Client: What is the target, and where is the site?

Consultant: It is a bacterial J domain-containing protein, possibly just one domain of it. The site is mostly helical, and the binder is an antibody Fv.

Client: The target sequence is MNHINRCYEILGLQPGVTLEQVKQAYRDLTMVWHPDRFSHNPRLQEKAQEELKKINEAYEVLKSSTFSASANTHSSSSASSTDERSDSQKTRQSNSY

The starting binder is VH: QVQLVQSGAEVKKPGASVKLSCKASGYTFTKYWIHWVRQAPGQSLEWLGWIDPDDGETQYSQKFQDRVTITRDTSARTSYMELSSLRSGDTAVYFCARGGDEYSYYPLGYWGKGTLVTVSS VL: DIQMTQSPDSLAVSLGERATINCKSSQSLYKEKYGRNLYAWYQQKPGQPPKVLIYWDGKRVSGVPDRFSASGSGTDFTLTISSLQAADVAVYYCHQTAEVPLTFGQGTKVEIK

Here is the predicted structure of the unmutated complex.
């Protein structure tokens, strides 16, 4: 199983789904692993941080891969993802603001 | 520290358009949705829409979808809201707001101070 | 659209006494996928933007005094201020994020009796 297929698996998806489906799965999983669910259990908080890191990394891989595949369609795809997406996993695990 | 700095007050005539800005600082701009919410004098809050600054995806309130456009400029870390075909009922303070953490686009934990738009003949 | 209806429209409470604000949604705010009710309570003072107090099944935002609490599920929600302080004089709004458009209640003005 290649790295791309593992990223789909981490997000609970079949390979080849649309970027919109990848984005929705990512957001659903970040809601499921939201730190607020685990504020009472330090061990589960640590696990949630680890899961969020995997989820974030898988999402960045699939977003980049799907964007590159879209660019090979012989049409001027205008997916101007100009954003510098930071993998700020550390800040997410302690946001009990 | 998170800041949302909004453009200054506007006075417009009916039928005109207005474009408001919301400049963000103190966080990674593309990681959090920006919402636009208005409040007419003495009235409740009314949600207009949101934008995901990462890819520019938007969702609008159906009431406003024919007249509102929300955009962003990632290099300027700024969201814009344009409302067209203005009428006196559009007189309100217009807020931008950001979600409270990276994993969720809700709650609206950080707000700009608001921009007053007055529509009068 | 989900309508959010608050009661009362205004409330006068003596300092140190309990203030209770109710909010009713026209549809359930519970999302099985997330296992929570998708709502929030905001405080707004004159000339200021709203400030979030409590969200999702009663989670209090960091820095909000513990005299603020929220309860309820489905369609019926309550914000409670257990011992009203002068600083709590404001208008309070409930807000739902279960479904677009993200609607607010009409507001409840809380005053000192």
């Amino acid at each position: 199983m290649n790295h791309i297929n593992r990223c789909y698996e981490i997000l609970g998806l079949q390979p080849g789904v649309t970027l919109e489906q990848v984005k929705q799965a990512y957001r659903d999983l970040t809601m499921v692993w939201h730190p607020d669910r685990f504020s009472h259990n330090p061990r589960l908080q640590e696990k949630a941080q680890e899961e969020l890191k995997k989820i974030n990394e898988a999402y960045e891989v699939l977003k980049s891969s799907t964007f590159s595949a879209s660019a090979n369609t012989h049409s001027s795809s205008s997916a101007s993802s100009t954003d510098e997406r930071s993998d700020s996993q550390k800040t997410r695990q302690s946001n009990s603001y | 520290q998170v800041q949302l700095v909004q453009s200054g007050a506007e006075v417009k005539k009916p039928g005109a358009s207005v474009k408001l800005s919301c400049k963000a600082s103190g966080y990674t701009f593309t990681k959090y949705w920006i919402h636009w919410v208005r409040q007419a004098p003495g009235q409740s809050l009314e949600w207009l829409g949101w934008i995901d600054p990462d890819d520019g995806e938007t969702q609008y309130s159906q009431k406003f979808q024919d007249r509102v456009t929300i955009t962003r400029d990632t290099s300027a870390r700024t969201s814009y809201m344009e409302l067209s075909s203005l009428r006196s009922g559009d007189t309100a303070v217009y807020f931008c707001a950001r979600g409270g953490d990276e994993y969720s686009y809700y709650p609206l934990g950080y707000w700009g101070k608001g921009t007053l738009v007055t529509v009068s003949s | 659209d989900i309508q959010m209806t608050q009661s009362p429209d205004s409330l006068a409470v003596s300092l140190g006494e309990r203030a209770t604000i109710n909010c009713k949604s026209s549809q359930s705010l519970y999302k099985e996928k997330y296992g929570r009710n998708l709502y929030a309570w905001y405080q707004q003072k004159p000339g200021q933007p709203p400030k979030v107090l409590i969200y999702w099944d009663g989670k209090r935002v960091s820095g909000v005094p513990d005299r603020f609490s929220a309860s309820g599920s489905g369609t019926d929600f309550t914000l409670t201020i257990s011992s009203l302080q002068a600083a709590d004089v404001a208008v309070y709004y409930c807000h739902q994020t279960a479904e677009v458009p993200l609607t607010f209640g009409q507001g409840t003005k809380v005053e000192i009796k």

What holds them together?

Consultant: All structures and binding outcomes here are model predictions, not measurements. Numbering is sequential along each chain. Heavy-chain CDR-H2 acids pair with target Lys23 and Lys63, CDR-H3 reaches Arg27, Thr30, His34 and Leu52, and the light chain covers Asp28, Met31, Asp36 and Arg37.

Client: Is heavy-chain Gly100Leu + heavy-chain Glu102Arg + light-chain Lys33Glu expected to increase affinity?

Consultant: No, a decrease is expected, with no reliable pose. The heavy-chain positions only grazed the target, while light-chain Lys33 formed a salt bridge with target Asp28. Glutamate could repel that acid, though the mutations are not separated.

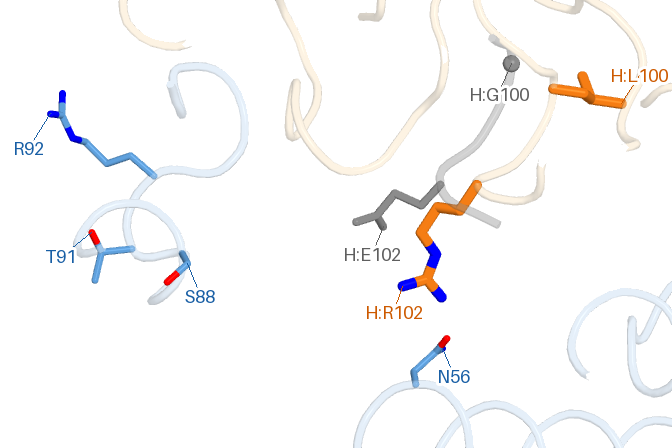
Heavy-chain Gly100Leu and Glu102Arg with target Asn56, Ser88, Thr91 and Arg92; old side chains are gray, new ones orange and target residues blue. Each close-up shows one of several predicted models, with close polar atoms joined by dashes; the discussion ignores those that don't recur across predictions.

Client: Is heavy-chain Gly100Leu alone an upgrade or a downgrade?

Consultant: A predicted upgrade, and it becomes the baseline. Glycine brushed target Tyr97, and leucine makes no lasting contact. The pose shifts, however: heavy-chain Glu57 pairs with target Arg27, heavy-chain Tyr105 hydrogen-bonds to Thr30, and light-chain Arg36 bonds to the Met31 backbone. Replacing flexible glycine may help shape CDR-H3.

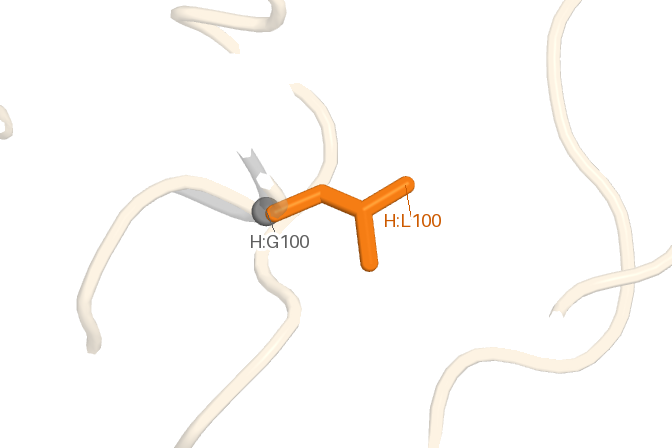
Heavy-chain Gly100Leu, with no target residue close enough to draw.

Client: Does heavy-chain Glu102Arg cost us anything?

Consultant: Yes, a large loss is predicted, and the pose becomes uncertain. The glutamate had no persistent target contact, so contacts don't explain why this baseline rejects the charge reversal.

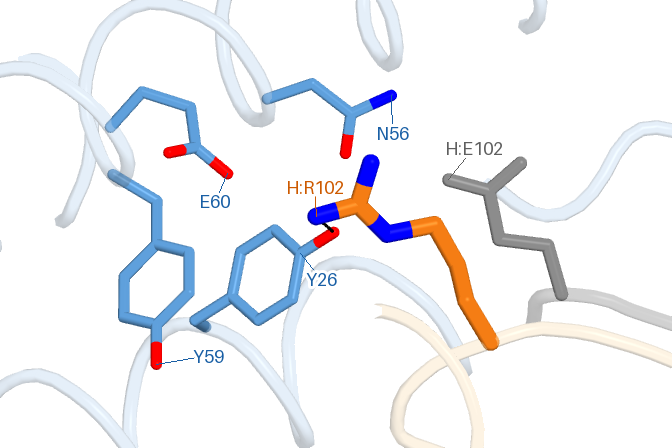
Heavy-chain Glu102Arg with target Tyr26, Asn56, Tyr59 and Glu60.

Client: How does heavy-chain Asp101Met compare with the baseline?

Consultant: It is predicted to bind far worse, without a dependable pose. Aspartate hydrogen-bonded to target His34 despite lying near the like-charged Asp36. Methionine is a poor substitute as an acceptor, so the bond probably matters more than relieving that repulsion.

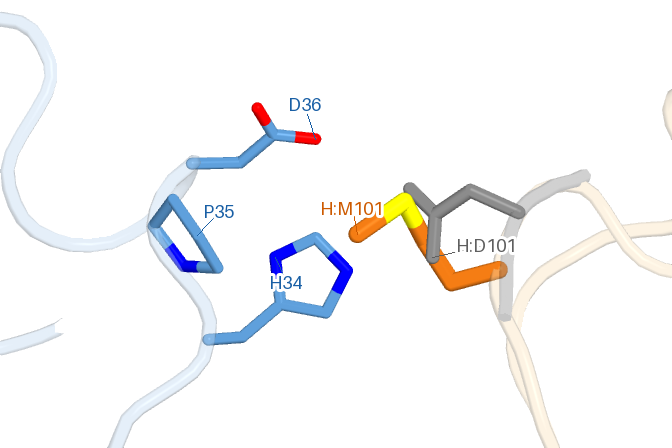
Heavy-chain Asp101Met laid onto the earlier pose, with target His34, Pro35 and Asp36.

Client: Gain, loss or no change from heavy-chain Gly99Ala + Glu102Arg + Ser104Ala?

Consultant: A predicted loss. Positions 99 and 102 stay out of contact, while 104 trades a hydrogen bond to target His34 for packing against Arg27. Heavy-chain Tyr106 picks up His34, but Asp101 lets go of it and Tyr105 leaves Arg27. The rearranged loop seems to fit less well.

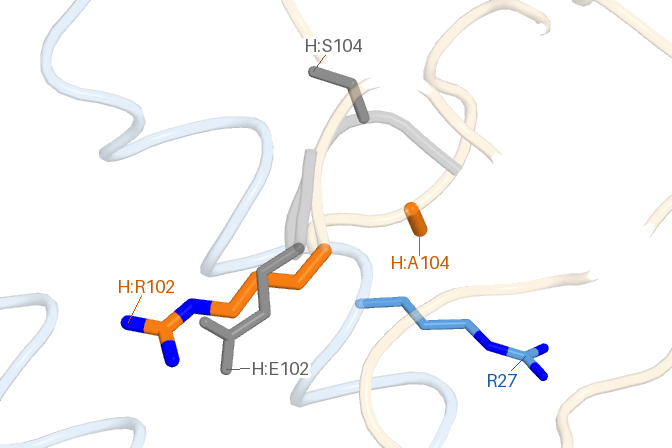
Heavy-chain Ser104Ala and Glu102Arg with target Arg27, the old binder laid onto the new pose.

Client: Should heavy-chain Asp55Asn + heavy-chain Tyr105Ile + light-chain Lys59Phe raise affinity?

Consultant: No, a large decrease is expected, with no trustworthy pose. Asp55 paired with target Lys23, Tyr105 lay against Arg27 and Met31 while bonding to Thr30, and Lys59 touched Asp36. Two charges and a hydroxyl go at once, so none can be singled out.

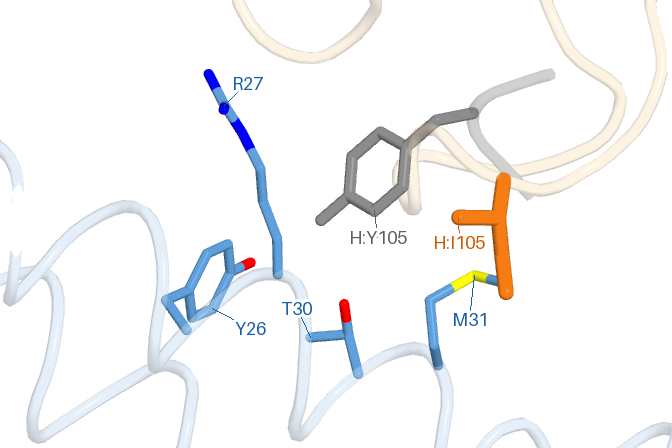
Heavy-chain Tyr105Ile laid onto the earlier pose, with target Tyr26, Arg27, Thr30 and Met31.

Client: Is heavy-chain Asp52Glu + light-chain Tyr34Gln + light-chain Arg36Lys an upgrade or a downgrade?

Consultant: A large predicted downgrade, and the model cannot place the binder confidently. Asp52 paired with target Lys23, Tyr34 bonded to Asp28 and covered Met31, and Arg36 bonded to the Met31 backbone. The charges are preserved, so the aromatic ring or side-chain geometry may be what is missed.

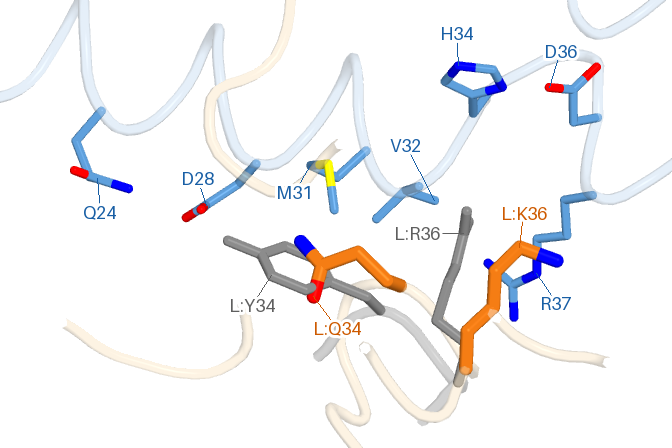
Light-chain Tyr34Gln and Arg36Lys laid onto the earlier pose, with target residues including Asp28, Met31 and Arg37.

Client: Is there a cost to light-chain Lys59Asn?

Consultant: No, predicted binding holds, and the baseline stays. Lysine rested against target Asp36, which asparagine only skims. Light-chain Tyr55 now packs there, perhaps compensating, although Arg36 loses its bond to target Met31.

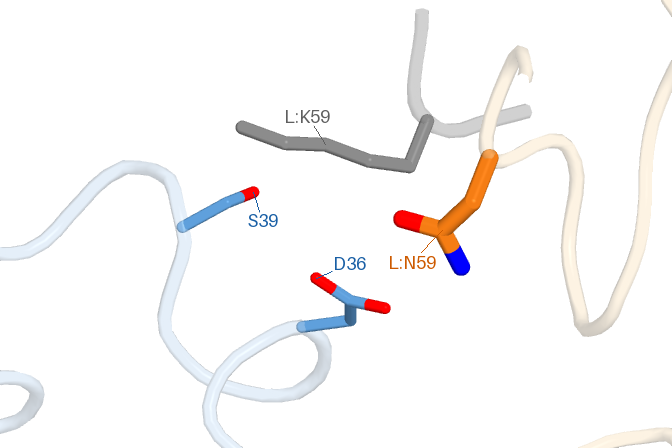
Light-chain Lys59Asn with target Asp36 and Ser39.

Client: Following light-chain Leu38Ala, how does the binder compare?

Consultant: It is predicted to bind worse. Leucine just reached target Met31, and alanine does not. The pose shifts, and heavy-chain Tyr105 loses its bond to target Thr30, suggesting that leucine's bulk supports this pose.

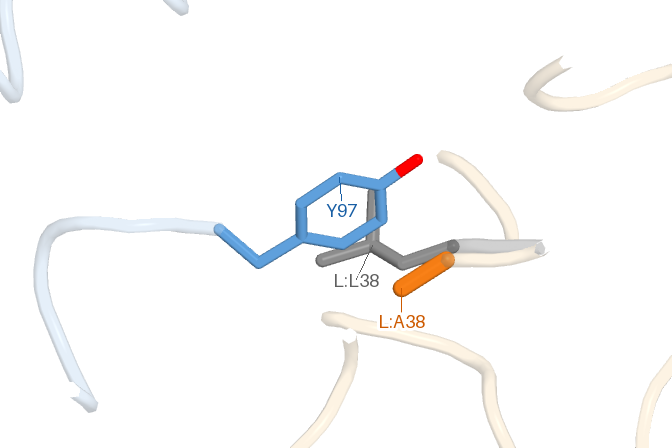
Light-chain Leu38Ala with target Tyr97, the old binder laid onto the new pose.

Client: Gain, loss or no change from heavy-chain Pro107Leu?

Consultant: A predicted gain, and it joins the baseline. Neither residue keeps contact with the target, but the pose moves and light-chain Tyr55 settles against target Asp36. Removing proline's backbone constraint may let CDR-H3 sit better.

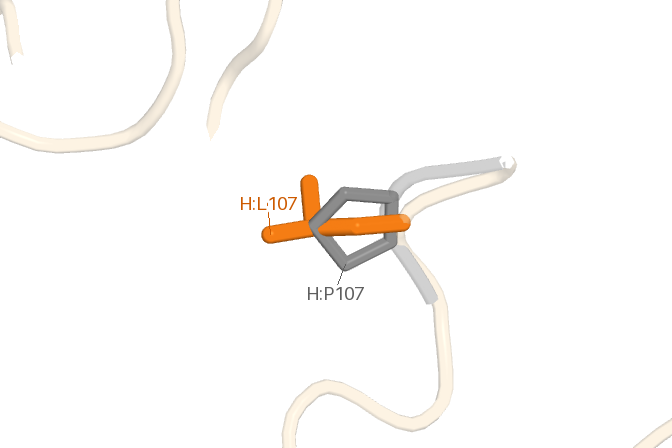
Heavy-chain Pro107Leu, the old binder laid onto the new pose, with no target residue close enough to draw.

Client: Is heavy-chain Tyr32Asn + light-chain Lys33Arg + light-chain Ser62Asp expected to increase affinity?

Consultant: No change is expected, so none is kept. Arginine preserves lysine's salt bridge with target Asp28, suggesting either positive side chain serves. The other positions stay off the interface.

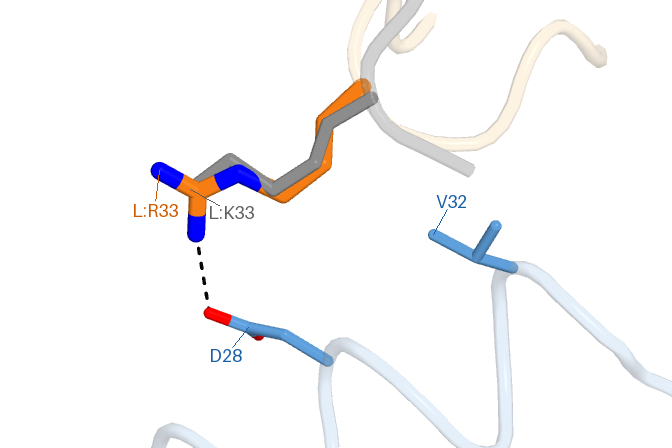
Light-chain Lys33Arg with target Asp28 and Val32.

Client: Is heavy-chain Tyr106Asn an upgrade or a downgrade?

Consultant: Neither; the prediction is a sideways move, leaving the baseline unchanged. The pose shifts, but neither residue holds the target, so the ring appears dispensable.

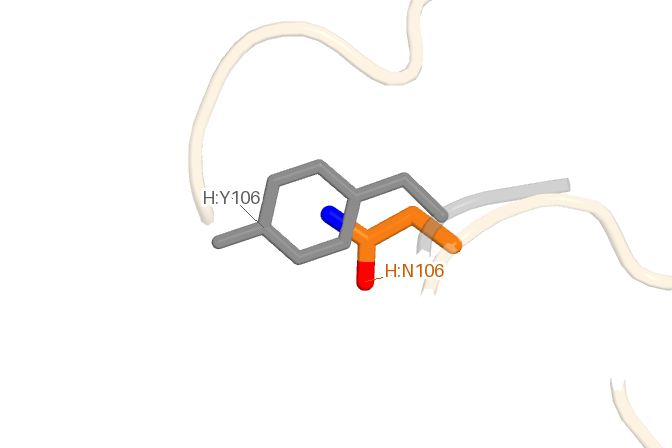
Heavy-chain Tyr106Asn, with no target residue close enough to draw.

Client: Does heavy-chain Glu102Arg + heavy-chain Tyr106Asn + light-chain Val100Thr cost us anything?

Consultant: No, it gains predicted binding, and all three enter the baseline. Position 102, previously out of contact, now hydrogen-bonds to target Asn56, and light-chain Leu38 closes against Met31. The other two mutated positions make no steady contact. Arginine's value apparently depends on its surroundings, given its earlier loss, and the credit belongs to the combination.

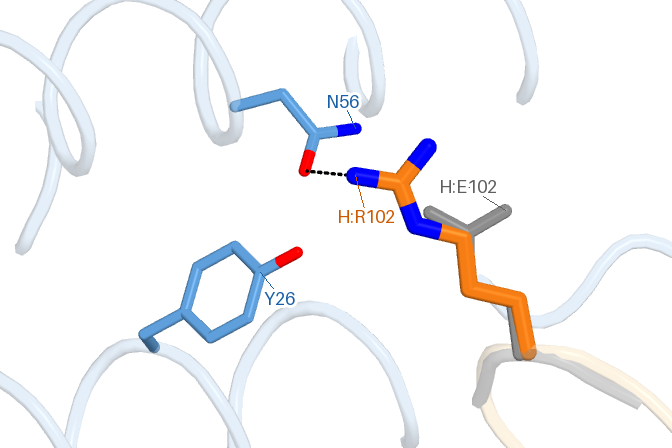
Heavy-chain Glu102Arg with target Tyr26 and Asn56, the old binder laid onto the new pose.

Client: How does heavy-chain Ser104Ala + light-chain Lys59Asn + light-chain Ala98Leu compare with the baseline?

Consultant: It is predicted to bind worse. Position 104 still grazes target His34, and 98 stays clear. Asparagine loses Lys59's hydrogen bond to target Ser39 and most of its Asp36 contact. Heavy-chain Tyr105 also releases target Thr30, and light-chain Leu38 leaves Met31, so several losses may add up.

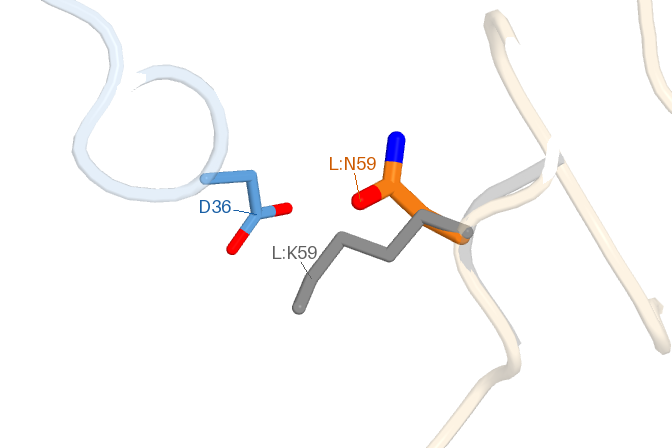
Light-chain Lys59Asn with target Asp36, the old binder laid onto the new pose.

Client: Gain, loss or no change from heavy-chain Ser104Ala + light-chain Leu38Glu + light-chain Lys59Asn?

Consultant: No predicted change, so the baseline stays. The mutated positions give up their contacts with target His34, Met31 and Ser39, respectively. The pose is different, and these losses don't explain why binding holds up.

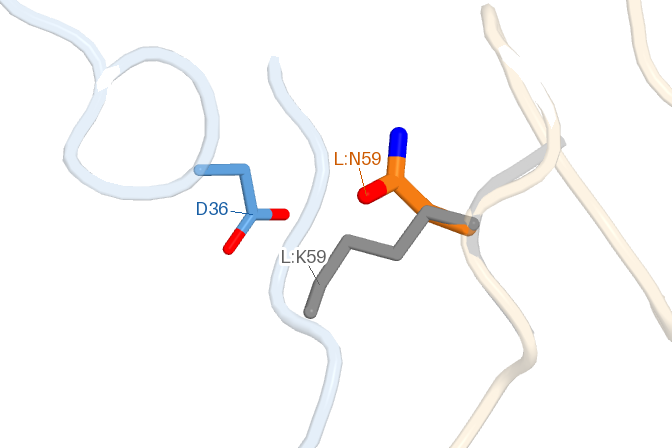
Light-chain Lys59Asn with target Asp36, the old binder laid onto the new pose.

Client: Should heavy-chain Asp52Thr + Gly56Arg + Tyr105Ser increase affinity?

Consultant: No, a large decrease is expected, with no settled pose. Asp52 only brushed target Lys23, and Gly56 made no lasting contact. Serine cannot span target Arg27, Thr30 and Met31 as Tyr105 did, and arginine adds positive charge to a loop facing lysines. Either could contribute.

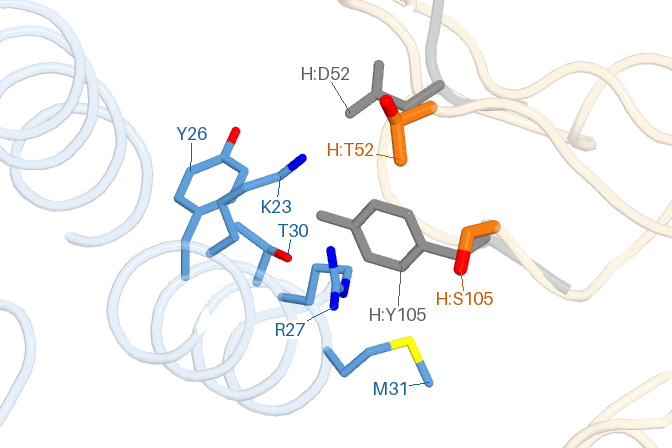
Heavy-chain Tyr105Ser and Asp52Thr laid onto the earlier pose, with target Lys23, Tyr26, Arg27, Thr30 and Met31.

Client: Is heavy-chain Asp54Leu + heavy-chain Asp55Asn + light-chain Lys59Thr an upgrade or a downgrade?

Consultant: A large predicted downgrade, with the pose unresolved. The aspartates formed salt bridges with target Lys63 and Lys23, which neutral residues cannot do. Lys59 touched Asp36 and Ser39, but has been replaced before without a predicted loss, making the acids likelier causes.

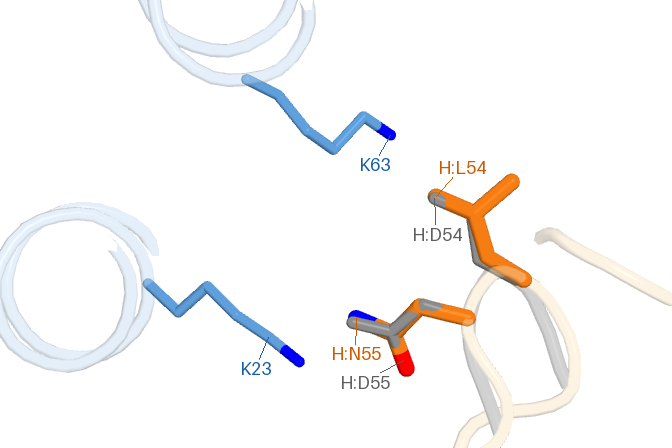
Heavy-chain Asp54Leu and Asp55Asn laid onto the earlier pose, with target Lys23 and Lys63.

Client: Does heavy-chain Ser104Ala alone cost us anything?

Consultant: Yes, predicted binding drops. Serine grazed target His34, and alanine grazes both His34 and Met31. The pose shifts, and heavy-chain Tyr105 loses its bond to target Thr30, so the serine may help position its neighbor in this pose.

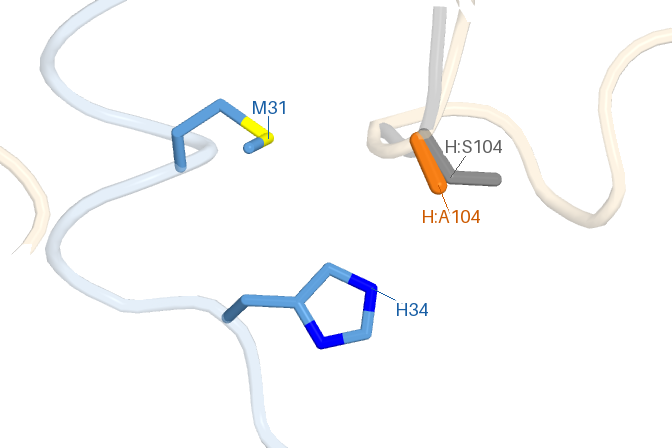
Heavy-chain Ser104Ala with target Met31 and His34, the old binder laid onto the new pose.

Client: Which candidate is best overall?

Consultant: The one carrying heavy-chain Gly100Leu + Glu102Arg + Tyr106Asn + Pro107Leu and light-chain Val100Thr. It is predicted to bind far better than the start, with moderate confidence in the interface.

Its sequence is VH: QVQLVQSGAEVKKPGASVKLSCKASGYTFTKYWIHWVRQAPGQSLEWLGWIDPDDGETQYSQKFQDRVTITRDTSARTSYMELSSLRSGDTAVYFCARGLDRYSYNLLGYWGKGTLVTVSS VL: DIQMTQSPDSLAVSLGERATINCKSSQSLYKEKYGRNLYAWYQQKPGQPPKVLIYWDGKRVSGVPDRFSASGSGTDFTLTISSLQAADVAVYYCHQTAETPLTFGQGTKVEIK

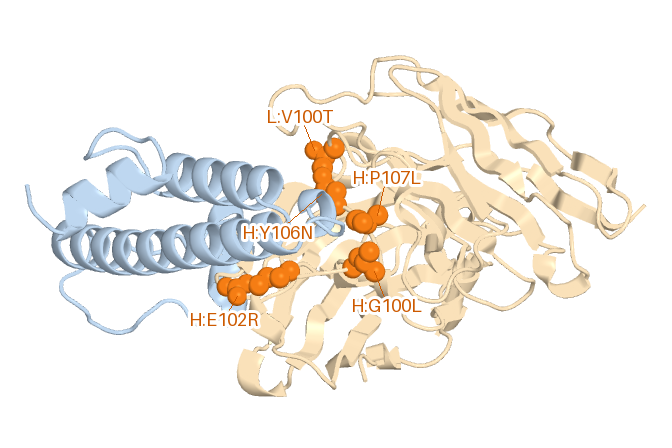
The final complex, target pale blue and binder pale orange, with side chains that differ from the start as orange spheres.

Client: What does this target want from a binder?

Consultant: The predictions favor acids at heavy-chain 54, 55 and 57, facing target Lys63, Lys23 and Arg27. In CDR-H3, they favor Asp101 bonding to target His34, serine at 104, and Tyr105 spanning target Arg27, Thr30 and Met31. Heavy-chain Leu100 and Leu107 seem to help indirectly, while Arg102 is favored only in the final combination.

On the light chain, they favor lysine or arginine at 33 for target Asp28, with Tyr34, Trp56 and Leu38 around target Met31. Position 59 is more forgiving.

They argue against replacing heavy-chain Asp101 with a hydrophobic residue or trimming heavy-chain Ser104 or light-chain Leu38 to alanine. Neutralizing the CDR-H2 acids or removing the contacting tyrosines also looks unfavorable, though that evidence comes only from combined mutations.